The target is a DUF6848 domain-containing protein from an unclassified member of the Bacillota, and the sequence used here may be just one domain of it. The binding site centers on a beta strand with backbone groups available for pairing, flanked by helices and loops that offer both nonpolar and charged side chains.

The target sequence: MAEELKKDAGEKQQDVGQAQIEQWKARYGKVYALEGEELTVYCRKPGRAEMARFAKELQRDLYRASWNLLVACRLHPDVAVLQQISEEKPGVILSLAGELAELSGANTAFLSRAL

The starting binder, a 126-residue nanobody: QVQLVESGGGLVQAGGSLRLSCAASGRTSSIKAMGWFRQAPGKEREIVGAILLRSGVTYYADSVRGRVTISRDYAQNTVYLQMNSLKPEDTAVYYCAADRRRILDLDGLGDDYAYWGQGTQVTVSS

Predicted starting complex, target first:
Amino acid sequence: MAEELKKDAGEKQQDVGQAQIEQWKARYGKVYALEGEELTVYCRKPGRAEMARFAKELQRDLYRASWNLLVACRLHPDVAVLQQISEEKPGVILSLAGELAELSGANTAFLSRAL
Amino acid sequence: QVQLVESGGGLVQAGGSLRLSCAASGRTSSIKAMGWFRQAPGKEREIVGAILLRSGVTYYADSVRGRVTISRDYAQNTVYLQMNSLKPEDTAVYYCAADRRRILDLDGLGDDYAYWGQGTQVTVSS
Repeated sequence: MAEELKKDAGEKQQDVGQAQIEQWKARYGKVYALEGEELTVYCRKPGRAEMARFAKELQRDLYRASWNLLVACRLHPDVAVLQQISEEKPGVILSLAGELAELSGANTAFLSRAL
Repeated sequence: QVQLVESGGGLVQAGGSLRLSCAASGRTSSIKAMGWFRQAPGKEREIVGAILLRSGVTYYADSVRGRVTISRDYAQNTVYLQMNSLKPEDTAVYYCAADRRRILDLDGLGDDYAYWGQGTQVTVSS
């Protein structure tokens, strides 16, 4: 049963249709899917302004900086879904924000120094 | 330290089907996403489709949507591209690529993928 689901891969995981993705690509250019532990976040790449705020906020609060970066660049899911994840598994927010920052050239060494 | 080897390319008549395989070896646990790309002579490389390996989330380019399917075999560290209803414009060298990040880059060029295979030719005759 689980092996059949593997061979039919992707069926349950597709809550965002291909047409929606093409609409985002038309509007925003490059679009990315970030795989978190319990969700997939669709986003655009952080720009200079978002990365500058992220770097500044990191000096005070890694979690808040991560949250703000993710919310600013996300296209899906709704913020309410991210809020639920933040309360149940806050580490997922940190992981997703790390991946998002890497899209714009940040690396894990940069994030580790901020902690 | 990941090697990717494509296979399954060849000559096929329009309307036919073909299944490409991409076998990964080496430090395969570091691979989090895989993609299929193609490049026809004189054209830019373009995405065909991609998959996040943990969740199974897939993306397919508009030009092939509805005609291709990516699947995987965890036991063999192999990803497949099933192509149906092939057209002469699908003629290209097909590349498998893999990424260490849990990210699908939905861009057609795939410049940030860490590992690439050597490619396999697919030729669709009219």

None of these binders has been made or tested, so every structure and outcome is computed. Residues are numbered sequentially along each chain, not by an antibody scheme.

At the start, the binder's CDR3 loop lies along the strand, with R102, L104 and L106 pairing backbone to backbone with target E35, A33 and V31. CDR2 meets target E35 and T40 and reaches toward a nearby helix. Each design is built on the running best, initially this starting binder, and all substitutions are in the binder.

The first design combines Y59A in CDR2 with D105E and D107A in CDR3. Y59 rests on target I21 and hydrogen-bonds to E22 and K25, D105 lies against target Y32, and D107 grazes target K30. In this variant, the predicted interaction with the target is greatly weakened, and no reliable bound arrangement emerges. Losing the tyrosine's ring and hydroxyl is a plausible cause, but either aspartate substitution could share the blame.

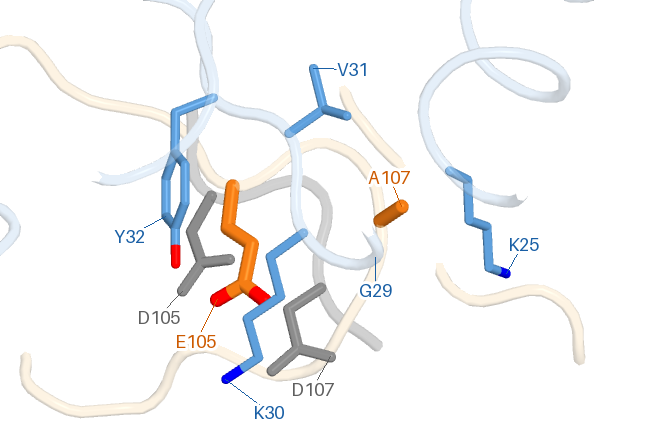
D105E and D107A near target K30, V31 and Y32, with old side chains in gray, new ones in orange and target residues in blue. Only one of the repeated predictions is pictured each time, with dashes for its possible hydrogen bonds; the text counts only contacts that most of the models share.

Next come L52E, S55N and T58S, all in CDR2. L52 and S55 both touch target E35, with S55 hydrogen-bonding to it, while T58 hydrogen-bonds to target Q14 and Q18. The computed effect is strongly unfavorable for binding, and the binder's placement becomes uncertain. A new glutamate beside target E35 may be repelled, although this design does not isolate that effect.

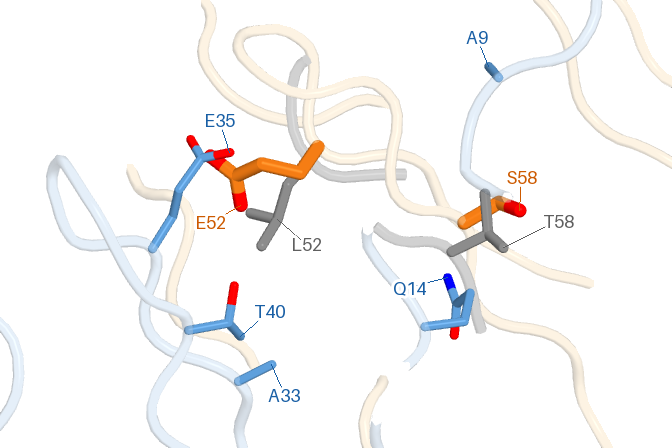
T58S and L52E, overlaid on the earlier pose, near target Q14, E35 and T40.

The third design pairs I103V and D107N in CDR3. Binder I103 sits against target Y32, L34 and L103, and D107 only brushes target K30. This variant is predicted to gain affinity and becomes the running best, so both substitutions carry forward.

The smaller V103 keeps its contacts with target Y32 and L34. N107 settles against target K30 and hydrogen-bonds to the backbone of V31, while binder R54 picks up a contact with target E37. Asparagine can donate a side-chain hydrogen bond where aspartate cannot, which may explain the gain, though the valine could contribute too.

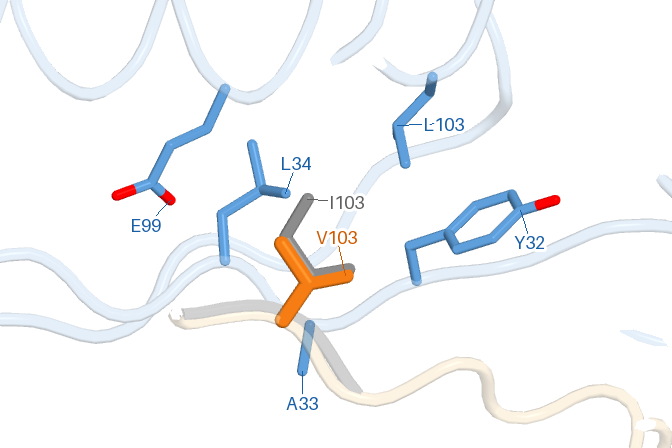
I103V beside target Y32, L34, E99 and L103.

Y59D and L104I follow. In CDR2, Y59 contacts target I21, E22 and K25, and in CDR3, L104 pairs its backbone with target A33. The combination is a large predicted loss for binding, with no dependable structure to inspect. Aspartate may be unwelcome near target E22, or isoleucine's branch close to the backbone may disturb CDR3.

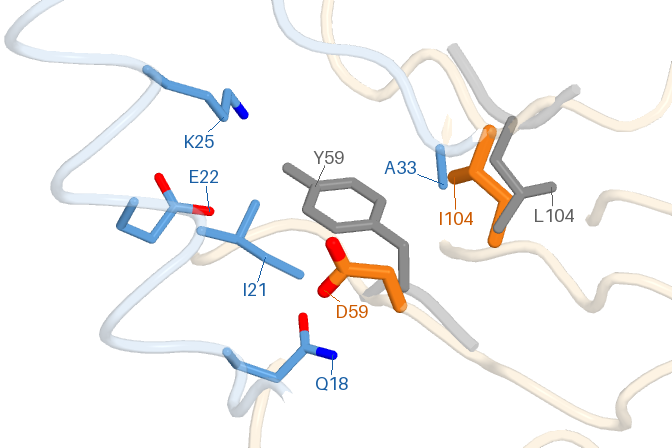
Y59D and L104I, overlaid on the earlier pose, with target I21, E22, K25 and A33.

The next design makes only L104R, replacing the leucine whose main chain bonds to target A33. In the L104R variant, the modelled interaction is severely weakened, and the binder finds no convincing pose. The contacts do not explain this, since arginine has the same backbone groups. Perhaps a long, charged side chain keeps the loop from taking the shape that pairing requires.

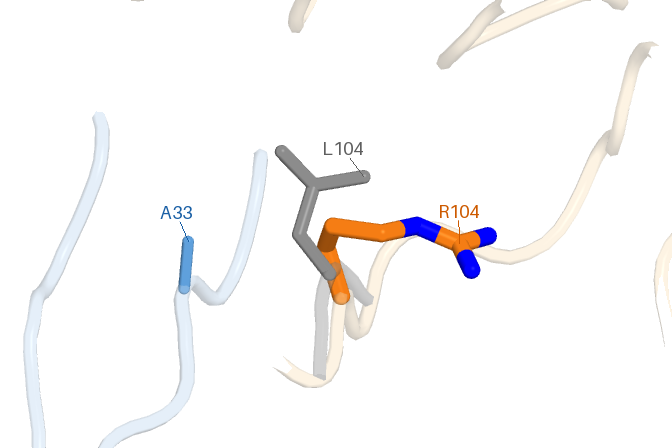
L104R next to target A33.

Another design tries L104Y together with R54H in CDR2. L104 pairs with target A33, while R54 hydrogen-bonds to target E35 and the G36 backbone and touches E37. The predicted effect is roughly neutral for binding, so neither substitution is kept.

The binder shifts, and H54 lies against target E35 and the stretch from E37 to T40, hydrogen-bonding to the backbone there. Y104 keeps the A33 pairing and also touches target E35, but binder T58 loses its hydrogen bonds to target Q14. Gains and losses may cancel. At least in this company, position 104 can accommodate a large uncharged ring.

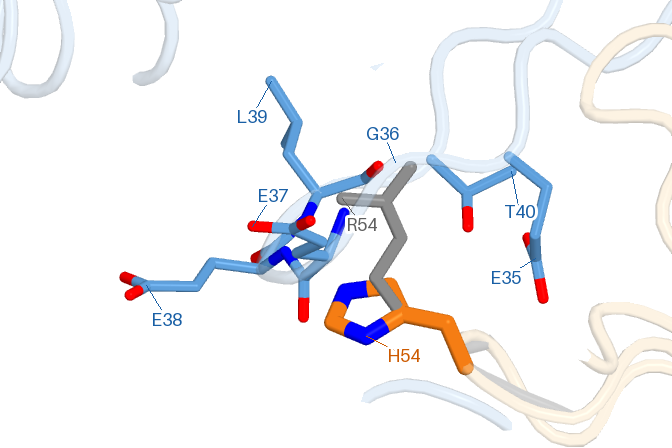
R54H, with the old binder overlaid on the new pose, along target E35 through T40.

Y59W, L104F and L106N arrive together. Y59 meets the target helix at I21, E22 and K25, and L104 pairs with target A33. In CDR3, L106 nestles among target I21, V31, Y32 and Y42, with its backbone bonded to K25 and V31. The variant is predicted to lose much of its affinity, and its contacts cannot be trusted. A polar asparagine in that largely nonpolar hollow is one suspect, and the two bulkier replacements are others.

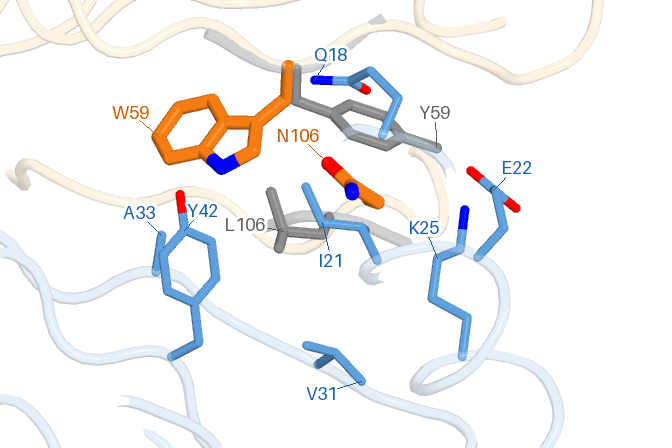
L106N and Y59W, overlaid on the earlier pose, near target I21, E22, K25, V31 and Y42.

L106I, made alone, keeps the size of the side chain lying among target I21, V31, Y32 and Y42 but moves its branch point. It is a predicted loss for binding. I106 still touches target V31 and bonds to K25, but it loses I21, Y32, Y42 and the backbone pairing with V31. Being hydrophobic is apparently not enough: branching next to the backbone seems to spoil both reach and strand alignment.

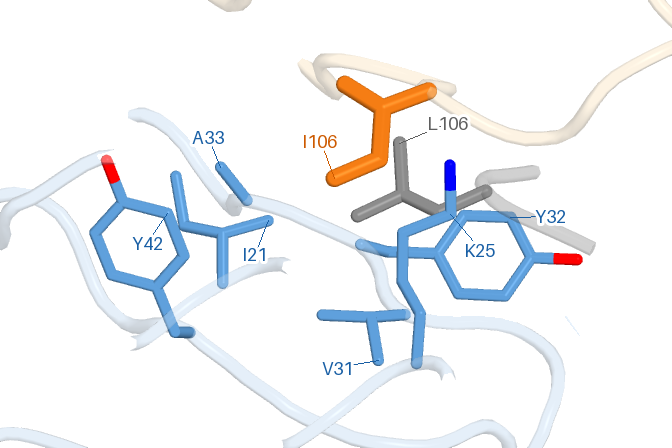
L106I among target I21, K25, V31, Y32 and Y42.

G56E adds an acidic side chain to a CDR2 glycine that has only a glancing contact with target Q14. In this variant, the predicted interaction is about preserved, and the running best stays as it is. E56 merely skims target E35, which suggests that the position is too peripheral for the charge to matter much.

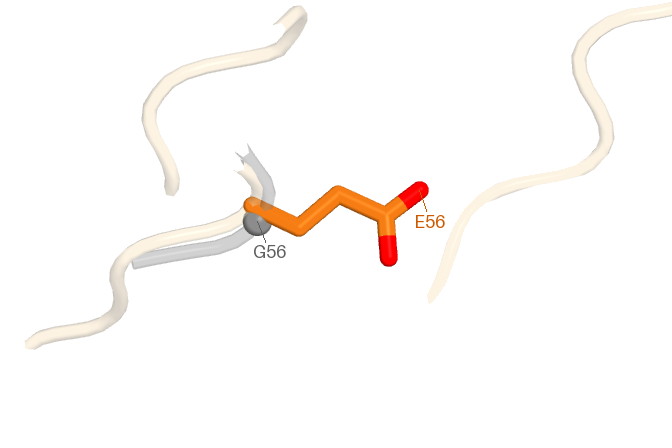
G56E, with no target residue close enough to be drawn.

The next design combines L52V and L53Y in CDR2 with N107K in CDR3. L52 leans on target E35, L53 hardly reaches it, and N107 contacts target K30 and the V31 backbone. The computed effect is highly unfavorable for binding, leaving no well-defined complex. Lysine beside target K30 could be repelled, and valine may be a poor stand-in for L52, but the effects cannot be separated.

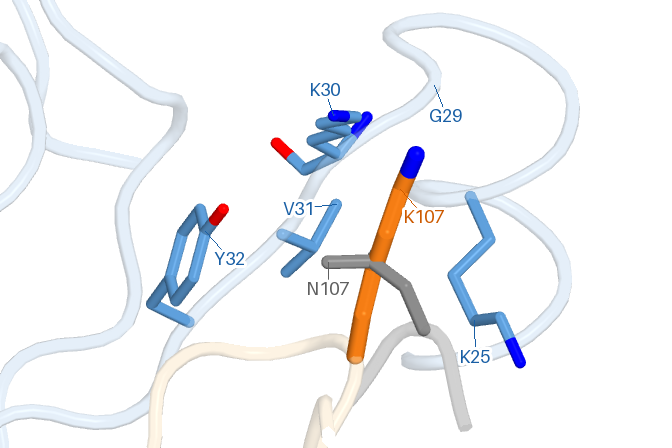
N107K, overlaid on the earlier pose, near target K25, K30 and V31.

R54Y, L106V and N107D also span both loops. R54 engages target E35 through E37, L106 fills the hollow by target I21 and Y42, and N107 bonds to the target V31 backbone. This variant is expected to lose affinity sharply, and no credible pose is found. Valine branches like isoleucine and is shorter still, while aspartate gives up asparagine's hydrogen-bond donor. Either could hurt, and the tyrosine's part is unknown.

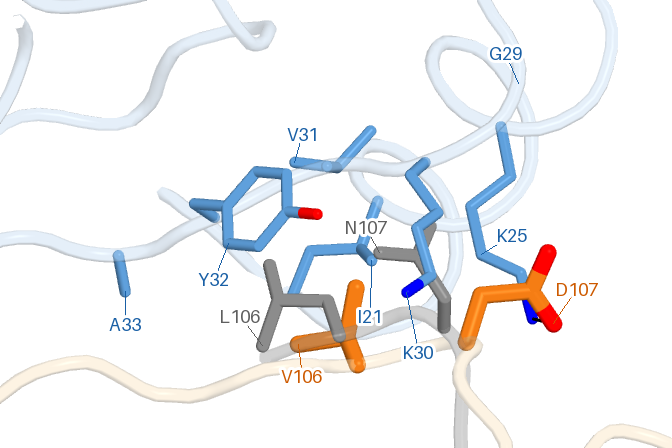
L106V and N107D near target I21, K30, V31 and Y32.

L52R alone changes the CDR2 leucine that rests against target E35. It is a large predicted loss for binding. Arginine beside glutamate might look like a ready-made salt bridge, yet the binder no longer has a clear placement. One possibility is that the space suits a compact nonpolar side chain and cannot hold a long charged one.

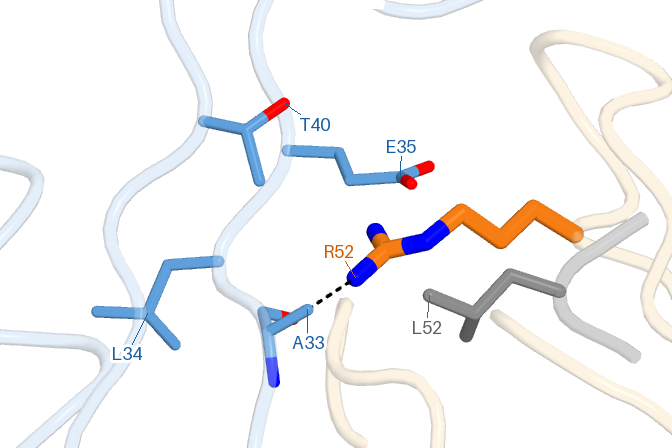
L52R beside target A33, L34, E35 and T40.

V57S in CDR2 is then combined with L104F and L106V. V57 touches target T40, L104 pairs with target A33, and L106 sits among target I21, V31, Y32 and Y42. In this variant, the modelled interaction is far weaker, and the structure is too uncertain to read. Valine at 106 is again a reasonable suspect, though the polar serine or the new ring at 104 may also matter.

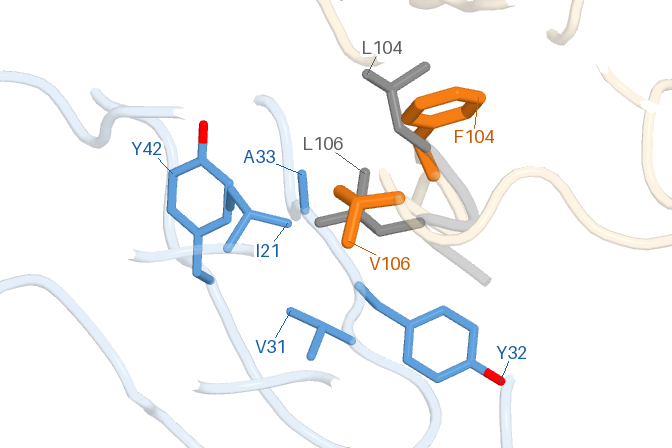
L106V and L104F with target I21, V31, Y32, A33 and Y42.

Another design makes L52S, L104A and N107H, at residues that respectively contact target E35, A33, and K30 and V31. The predicted effect is very unfavorable for binding, with no trustworthy pose. Shrinking both leucines may remove bulk that supports the loops, and histidine may not reproduce the asparagine's hydrogen bond.

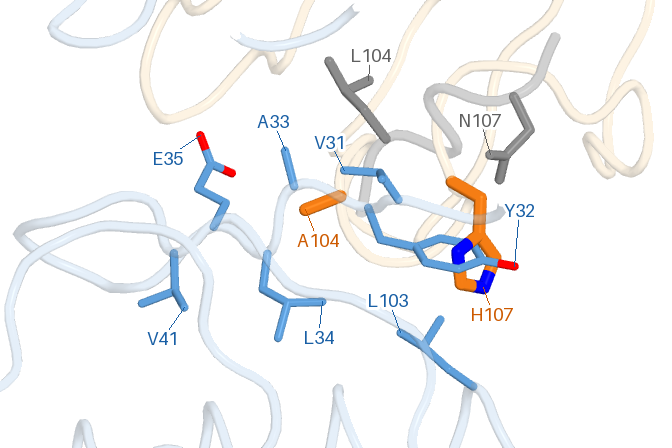
N107H and L104A, overlaid on the earlier pose, along target V31 through E35.

L106F places an aromatic ring where leucine touches target I21, V31, Y32 and Y42. The variant is predicted to gain affinity and becomes the running best. F106 keeps all those contacts and the backbone bonds to target K25 and V31, and it also reaches A33. Elsewhere, binder R54 and D62 slip away from target E37 and E22. The likely reason for the gain is that phenylalanine fills the hollow more fully while remaining, like leucine, unbranched next to the backbone.

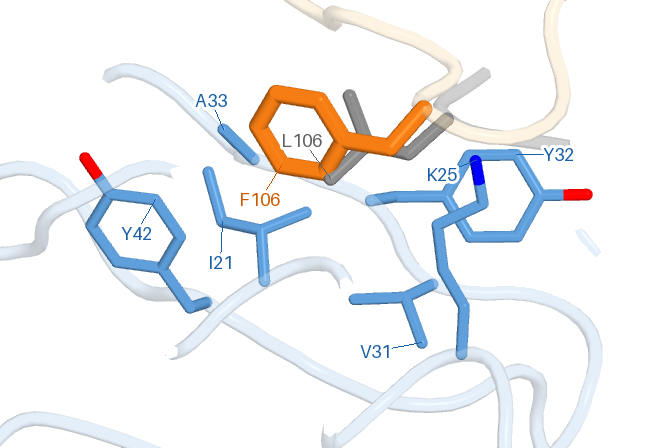
L106F among target I21, V31, Y32, A33 and Y42.

With F106 in place, V57I in CDR2 is combined with L109V and D111I in CDR3. V57 lies against target T40, whereas L109 and D111 make no lasting contact with the target. The combination is a predicted gain for binding, and all three substitutions are kept.

I57 still touches target T40, and V109 and I111 remain out of steady contact. The pose shifts, however: binder R54 trades its hydrogen bonds with target E35 and G36 for bonding to the E37 backbone, and framework residue R65 gains a hydrogen bond to target Q18. The substituted residues' own contacts do not explain the gain, which may come indirectly from how the loops sit.

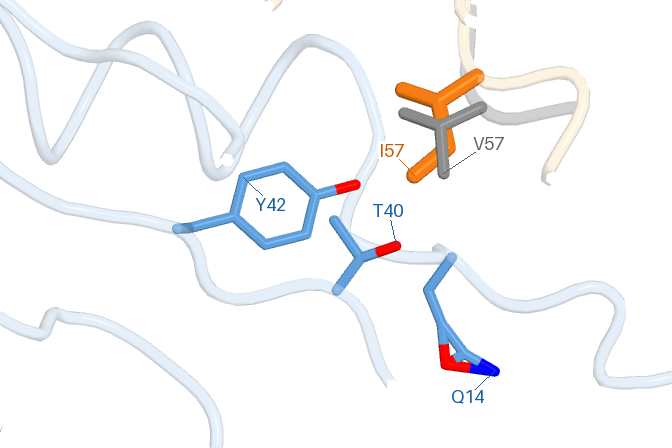
V57I near target Q14, T40 and Y42.

The best design overall carries V57I, I103V, L106F, D107N, L109V and D111I. It is predicted to bind far better than the starting binder, and its interface is modelled with confidence.

Its sequence: QVQLVESGGGLVQAGGSLRLSCAASGRTSSIKAMGWFRQAPGKEREIVGAILLRSGITYYADSVRGRVTISRDYAQNTVYLQMNSLKPEDTAVYYCAADRRRVLDFNGVGIDYAYWGQGTQVTVSS

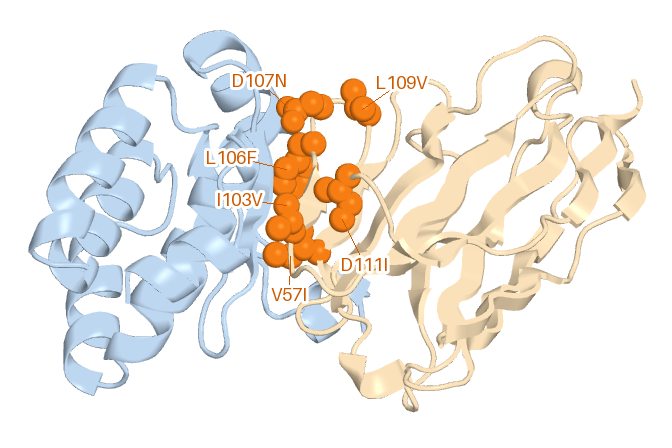
The whole final complex, with the target in pale blue, the binder in pale orange and the side chains that differ from the start as orange spheres.

Against this target, the predictions favor a CDR3 whose backbone at positions 102, 104 and 106 pairs with target E35, A33 and V31. The clearest side-chain preference is at binder position 106, where a large hydrophobic residue fits among target I21, V31, Y32, A33 and Y42: phenylalanine does better than leucine, and leucine better than isoleucine. Valine at 103, against target L34, and asparagine at 107, bonded to the target V31 backbone, are favored as a pair.

In CDR2, the favored design keeps L52 and the hydrogen-bonding S55 against target E35, sets an aliphatic residue at 57 on target T40, and has R54 in a salt bridge with target E37. Binder position 56 tolerates glutamate without benefit.

The predictions argue against arginine at binder positions 52 and 104, and against branching next to the backbone at 106. Replacing Y59 or N107, or putting a polar residue at 106, also looks risky, though those substitutions appear only in combination with others.